Side-chain changes in a minibinder against an FMN-binding regulator

The target is an FMN-binding negative transcriptional regulator from Paenibacillaceae, or possibly one domain of it.

Target sequence: MYVPKAYQMKDWEMILEFIEQNSFGILISNSNTLTATHLPFLVKTNGNEIYLYSHMAKANPQWKELSGEALIIFNGPQSYITPTWYAEKEVPTWDYVTAHLYGEFQLVPDTDEILDILNRTINNYEAESSNAWKMNEVSEEYINQLLKRIVGFRIRVTHWEAAWKLHQDYSLETKNNVIRALELRGDDNSKQLAELMKKVNGINSASI

Its site centres on a stretch running from L107 and P109 to D110, T111 and D112, flanked by W63, helix residues such as N144 and L147, and the strand at I150 to G152. The binder, a helical protein of 74 residues, meets it with two helices and the loop between them.

Starting binder: SILRRIKRNLDYKAELKGYPPSDEFIEFLRRYLSELSPSEVEEAKRIIREALEKYRGTGGFTEKEIEFLEDWAR

A model of the two together, with the target as the first chain:
Amino acid sequence: MYVPKAYQMKDWEMILEFIEQNSFGILISNSNTLTATHLPFLVKTNGNEIYLYSHMAKANPQWKELSGEALIIFNGPQSYITPTWYAEKEVPTWDYVTAHLYGEFQLVPDTDEILDILNRTINNYEAESSNAWKMNEVSEEYINQLLKRIVGFRIRVTHWEAAWKLHQDYSLETKNNVIRALELRGDDNSKQLAELMKKVNGINSASI
Amino acid sequence: SILRRIKRNLDYKAELKGYPPSDEFIEFLRRYLSELSPSEVEEAKRIIREALEKYRGTGGFTEKEIEFLEDWAR
């Protein structure tokens, strides 16, 4: 991925938080055929090692062809940014946040571990619900039939690249104008970009 | 129970046919078998014999896997 120095994100803790908030990624492989599958991922660390866990349909041929390196793309908010918001005379651009994780594909053969991947993924998405769905709300027989139709896997992460393009190289006045305009637009993408712009640019925000 | 988990893993492996590789499967299965109480061993042998019969001729287990399972369940 080409990332100008001004937009390079190298802080793993920020990348991890981003992945956890934007965990529906794209698994890309190019062993025999260029293939992509959209999947939710669970991130786990074990000492110095980072793993991405997921599952896919058994009928999807990608897991049979994927015996080596894979690429996982996580995308966050993005928006067109009109220069009519700027203090300067500039051209239009897009702001965006993304991470590319590269790693080694490994099947997870243990059905207990596959169920743990499913449960942890569900718990993450249900975490803020007062009436969270639990896997024990369906029968063990139903779960066993589900397991027959899926494969579990993990990616051992070997390196990553990330881009936070958030007007870091613009004047403070333009940064404030863009942030305000995004907040006024009010859709989820715009709100998330505004919050990230405040954080990355050191602008006084209600950040936690 | 651990016995149901062993049965589930045997069925899962046999239905994937050749995945994961035999050495990886055998190693992981040994960990389950090592956790059996003495009272569970005879039932585990029965479960393994039943899986061997169920998947006979299907290609579900490799020759190496069959050899391991037969030896353990002897």
């Amino acid at each position: 991925m080409y990332v100008p120095k001004a937009y390079q994100m190298k802080d793993w803790e920020m990348i991890l938080e981003f992945i956890e908030q934007n965990s529906f990624g794209i698994l890309i492989s190019n062993s025999n055929t260029l293939t992509a599958t959209h999947l939710p991922f669970l991130v786990k660390t074990n000492g110095n090692e980072i793993y991405l866990y997921s599952h896919m349909a058994k009928a999807n041929p990608q897991w049979k062809e994927l015996s080596g390196e894979a690429l996982i793309i996580f995308n966050g908010p993005q928006s067109y940014i009109t220069p009519t918001w700027y203090a300067e005379k500039e051209v239009p651009t897009w702001d965006y946040v993304t991470a590319h994780l590269y790693g080694e594909f490994q099947l997870v053969p243990d059905t207990d571990e596959i169920l743990d991947i499913l449960n942890r993924t569900i718990n993450n998405y249900e975490a803020e619900s007062s009436n969270a769905w639990k896997m024990n709300e369906v029968s063990e027989e139903y779960i066993n039939q589900l397991l027959k139709r899926i494969v579990g896997f993990r990616i051992r992460v070997t390196h990553w690249e990330a881009a936070w393009k958030l007007h870091q190289d613009y004047s403070l006045e333009t940064k404030n104008n863009v942030i305000r305009a995004l907040e006024l637009r009010g859709d989820d993408n715009s709100k998330q970009l505004a919050e990230l712009m405040k954080k990355v640019n050191g602008i006084n925000s209600a950040s936690i | 129970s651990i016995l149901r988990r062993i049965k589930r893993n045997l069925d899962y492996k046999a239905e994937l046919k050749g995945y994961p590789p035999s050495d990886e499967f055998i190693e992981f299965l040994r960990r389950y078998l090592s956790e059996l109480s003495p009272s569970e061993v005879e039932e585990a042998k029965r479960i393994i014999r039943e899986a061997l019969e169920k998947y006979r001729g299907t290609g579900g287990f490799t020759e190496k896997e069959i050899e391991f399972l037969e030896d353990w369940a002897r």

All structures and outcomes here come from computational prediction, not measurement, and real binding may differ. Each round makes one change to the incumbent, the best design so far, and only improvements are carried forward.

1. What does R5K do in the binder's first helix, where R5 lies against target D112 and forms a salt bridge with it? Prediction: The change is expected to be neutral, so R5 stays. Lysine keeps both interactions, which suggests that either positive side chain can serve here.

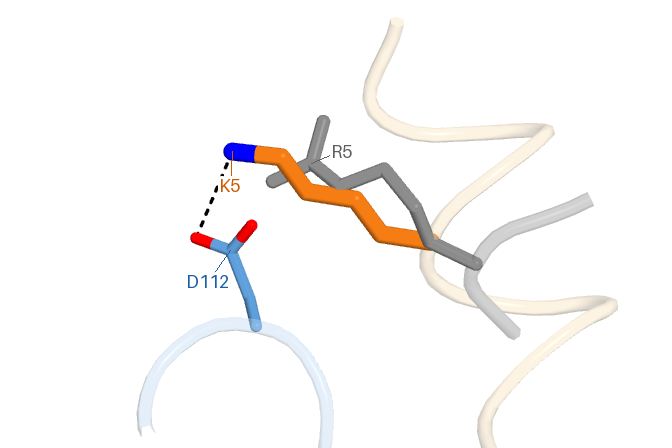
R5K beside target D112, with the old side chain in gray, the new one in orange and the target in blue. Only one of the repeated predictions is pictured each time, with dashes for its possible hydrogen bonds; the text goes by what most predictions agree on, which may be fewer bonds.

2. How does N9M fare, given that N9 in the first helix touches target T111 and hydrogen-bonds to its backbone and side chain? Prediction: It underperforms badly in silico, and the binder cannot be placed reliably. Methionine lacks the amide that makes those bonds, so a polar anchor is probably lost.

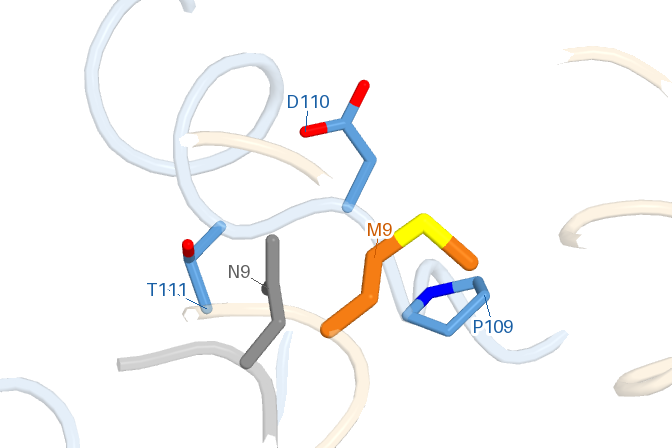
N9M with target P109, D110 and T111.

3. In the binder's loop, P20 rests on target P109. What follows from P20I? Prediction: The modelled interface improves greatly, and this variant becomes the incumbent. Isoleucine reaches target L107 as well as P109, plausibly covering this nonpolar patch more fully. Elsewhere, binder Y12 moves its backbone partner from target I150 to G152, and binder E15 gains a salt bridge to target K58.

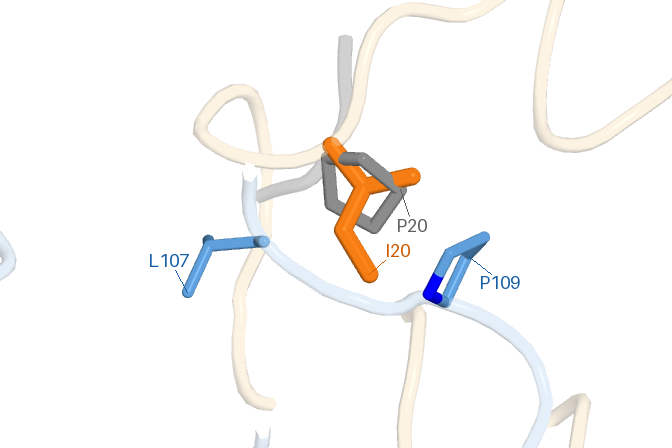
P20I with target L107 and P109.

4. Y32, in the second helix, touches and hydrogen-bonds to target D110 and D112. What happens with Y32F? Prediction: Predicted binding is much weaker. Phenylalanine only grazes D112. Since the change removes just the hydroxyl, bonding to the acidic pair appears to matter more than the ring.

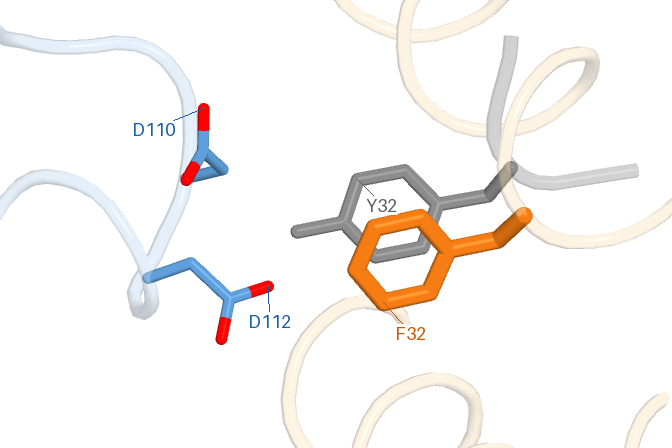
Y32F with target D110 and D112.

5. What about Y12P in the first helix, where tyrosine sits against target P109, T111 and I114 and hydrogen-bonds to the G152 backbone? Prediction: This is expected to hurt severely, and no dependable bound arrangement emerges. Proline removes the ring and hydroxyl and may also distort the helix.

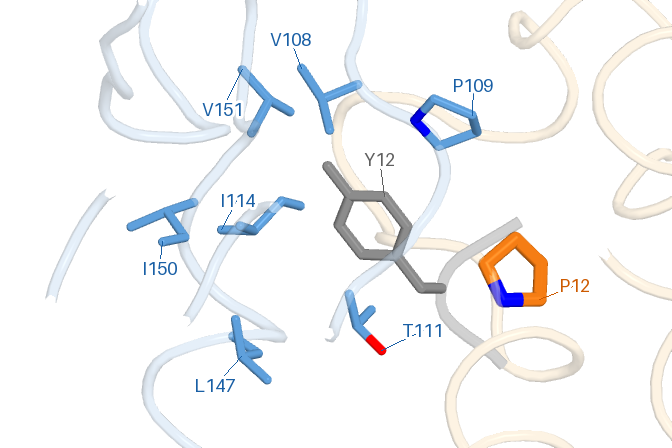
Y12P laid onto the earlier design's pose, with target residues including P109, T111 and I114.

6. How does Y32W compare with the tyrosine that bonds to target D110 and D112? Prediction: The modelled interface deteriorates. Tryptophan leans on D110 but hydrogen-bonds to neither acid, and binder R8 loses its polar links to target T111 and D112. The bulkier ring probably cannot present its donor where the hydroxyl sits.

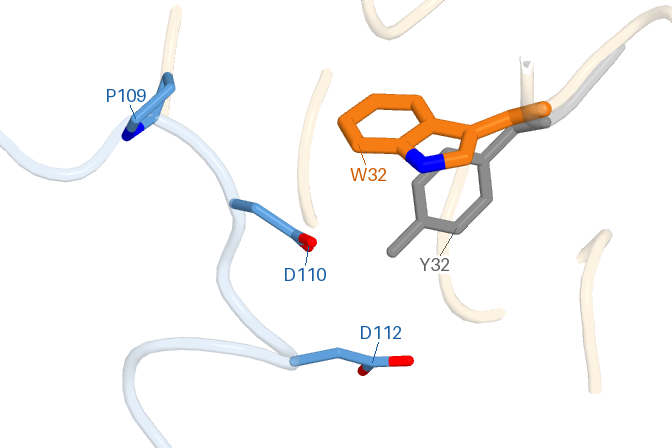
Y32W with target P109, D110 and D112.

7. The binder's loop residue Y19 lies against target W63 and K64. What is the effect of Y19K? Prediction: The change is predicted to be deleterious. Lysine hydrogen-bonds to the target's K64 backbone and touches L107, but leaves W63. The new contacts seem a poor trade for an aromatic ring beside that tryptophan.

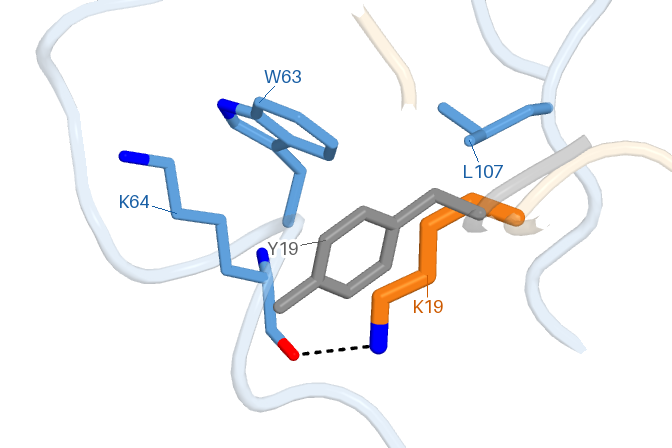
Y19K with target W63, K64 and L107.

8. R8, in the first helix, hydrogen-bonds to target T111, rests against it and L147, and forms a salt bridge with D112. What does R8M bring? Prediction: Much weaker binding is predicted. Methionine touches target T111, N144 and K148 without any polar bond, suggesting that length alone cannot replace arginine's charged tip.

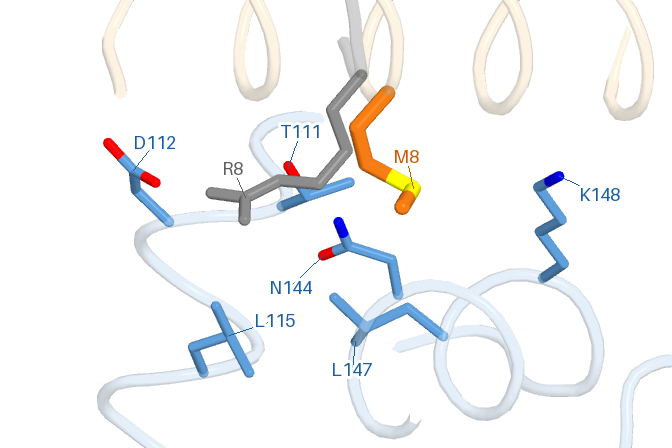
R8M among target residues including T111, D112, N144 and K148.

9. What comes of F28I in the second helix, where phenylalanine covers target P109 and D110? Prediction: The variant outperforms the incumbent in silico and replaces it. Isoleucine keeps the same partners, while binder Y12 gains a hydrogen bond to the backbone of target V108. The smaller side chain may let the surfaces settle together, though its own contacts do not explain the gain.

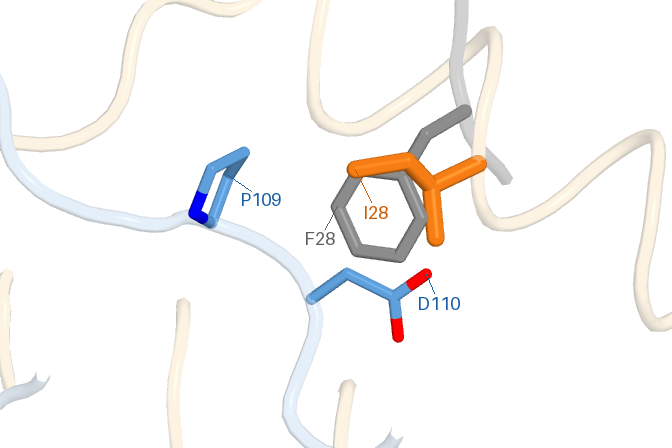
F28I with target P109 and D110.

10. In the incumbent's first helix, R4 touches target E140 and pairs with the charge of E141. How does R4H do? Prediction: Modelled binding is about the same, and R4 is retained. Histidine instead meets target N144 and hydrogen-bonds to it, perhaps offsetting the lost salt bridge.

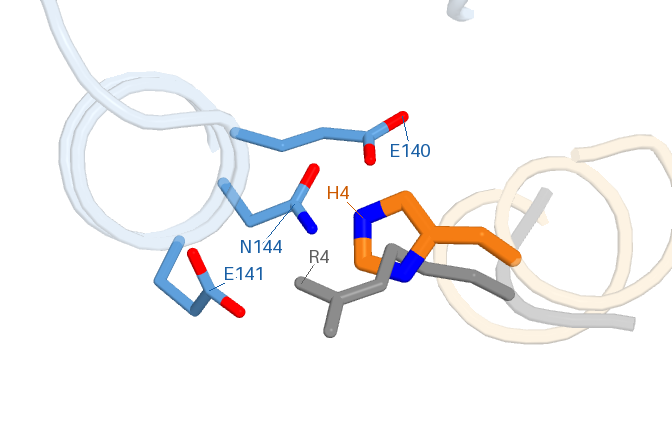
R4H with target E140, E141 and N144.

11. Binder R8 now hydrogen-bonds to target N144 alongside its contacts with T111, D112 and L147. Where does R8H lead? Prediction: It is expected to hurt. Of those partners, histidine keeps only N144. Shorter and mostly uncharged, it seems unable to span the site and pair with D112.

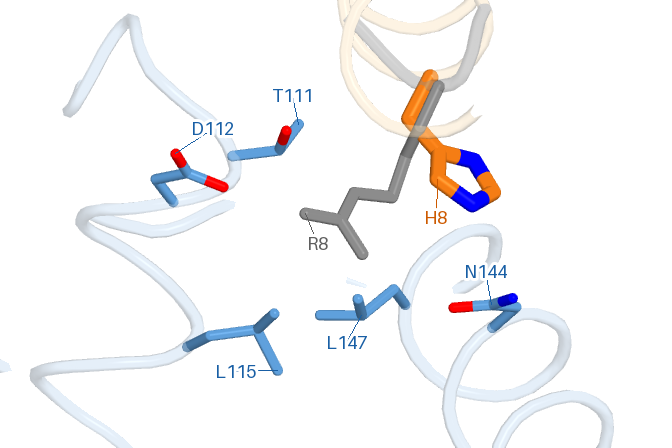
R8H among target residues including T111, D112, N144 and L147.

12. What does Y12T do, with tyrosine now bonded to the backbone of target V108 and G152 and nestled among P109, T111 and I114? Prediction: It is predicted to be strongly deleterious, leaving the binder's placement uncertain. Threonine has a hydroxyl too, but is probably too short to fill the space or reach those backbone groups.

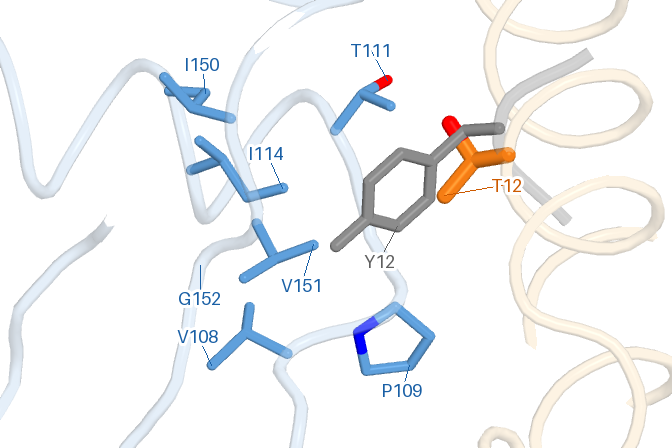
Y12T among target residues including V108, P109, I114 and G152.

13. How does N9D affect the spot where the binder's asparagine hydrogen-bonds to target T111? Prediction: The modelled interface deteriorates sharply. Aspartate preserves the bonds to T111 but puts a negative charge near target D110, and binder Y32 loses hold of target D112. Repulsion is the likely cause, since the side chain's shape hardly changes.

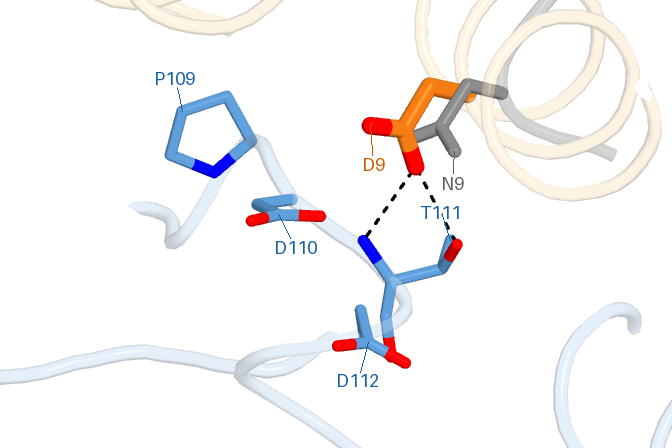
N9D with target P109, D110, T111 and D112.

14. Binder R5 forms a salt bridge with target D112. What is expected of R5L? Prediction: Computed binding is far weaker. Leucine still touches D112 but cannot pair with its charge, and binder R8 loses its bonds to target T111 and D112. Taken with the neutral lysine result, this points to a need for positive charge at position 5.

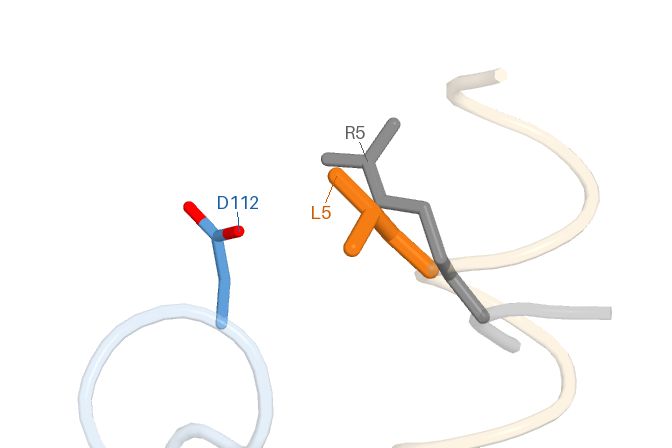
R5L beside target D112.

15. What happens when Y32K replaces the tyrosine that hydrogen-bonds to target D110 and D112? Prediction: The change is expected to help, and it joins the incumbent. Lysine forms salt bridges with both acids, and binder N9 gains a hydrogen bond to the backbone of target P109. A flexible, charged donor apparently suits this pair better than tyrosine, whereas phenylalanine and tryptophan bond to neither acid.

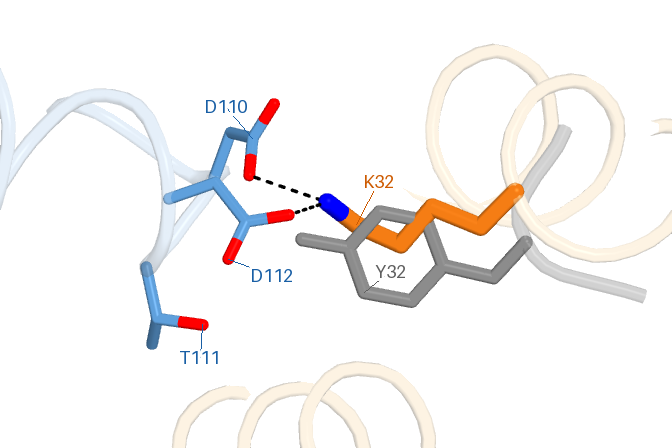
Y32K with target D110, T111 and D112.

16. E53, in the binder's third helix, has no lasting contact with the target. What does E53R do? Prediction: The charge reversal is predicted to be neutral and is not kept. Arginine finds no consistent partner either, presumably because the position lies away from the interface.

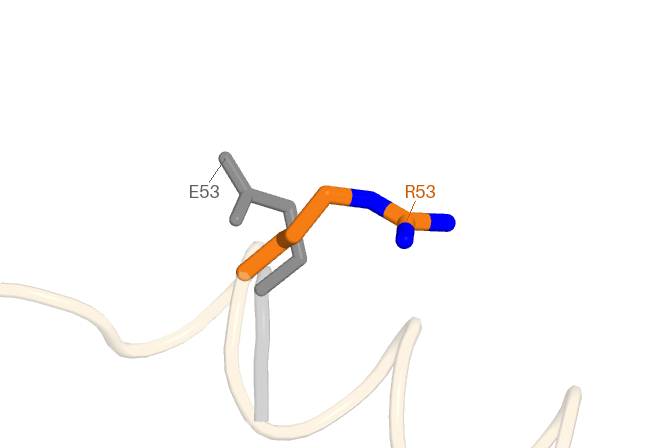
E53R, with no target residue near enough to be drawn.

17. How does Y12R fare in place of the ring that contacts target P109, T111 and I114 and bonds to the V108 and G152 backbone? Prediction: It underperforms in silico. Arginine still touches T111 and I114 but bonds to the backbone of target L147 and I150 instead, and binder R8 loses its salt bridge to target D112. Its reach may let it stand in for tyrosine partly, as proline and threonine do not.

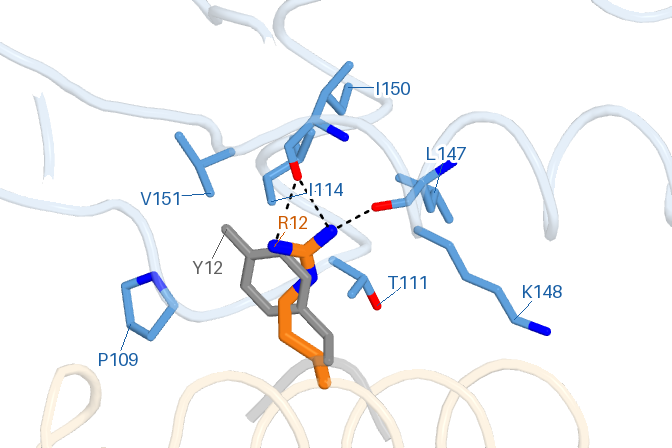
Y12R among target residues including T111, I114, L147 and I150.

The best design overall is P20I+F28I+Y32K. Its predicted binding is much stronger than that of the starting design, and its interface is modelled with confidence.

Final binder: SILRRIKRNLDYKAELKGYIPSDEFIEILRRKLSELSPSEVEEAKRIIREALEKYRGTGGFTEKEIEFLEDWAR

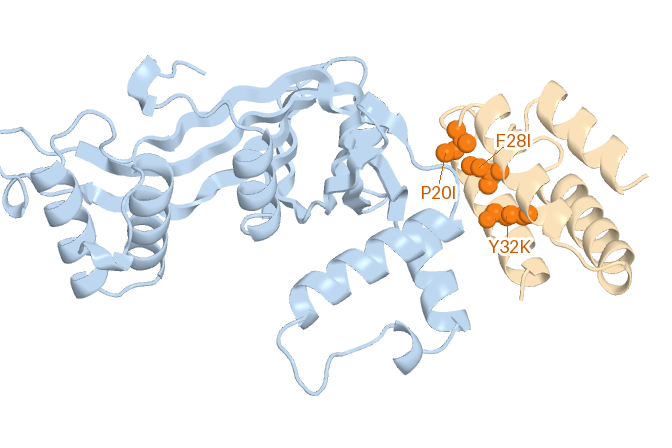
The whole final complex, with the target pale blue, the binder pale orange and side chains that differ from the start as orange spheres.

What does this target want from a binder? The predictions favor positive charge around target D110 and D112: arginine or lysine at binder position 5, arginine at 8 and lysine at 32. They also favor precise hydrogen bonds from the first helix, with a neutral asparagine at 9 holding target T111 and a tyrosine at 12 that fills the space by target I114 while reaching the backbone beyond. On the nonpolar side, they prefer isoleucine at binder positions 20 and 28, around target P109, and tyrosine over lysine at 19, against target W63.

Binder positions 4 and 53 each tolerate the one alternative tried. The predictions argue against leucine at 5, methionine or histidine at 8, an acidic or nonpolar residue at 9, any of the tested replacements for Y12, and rings at 32 that leave the target's acidic pair without their hydrogen bonds.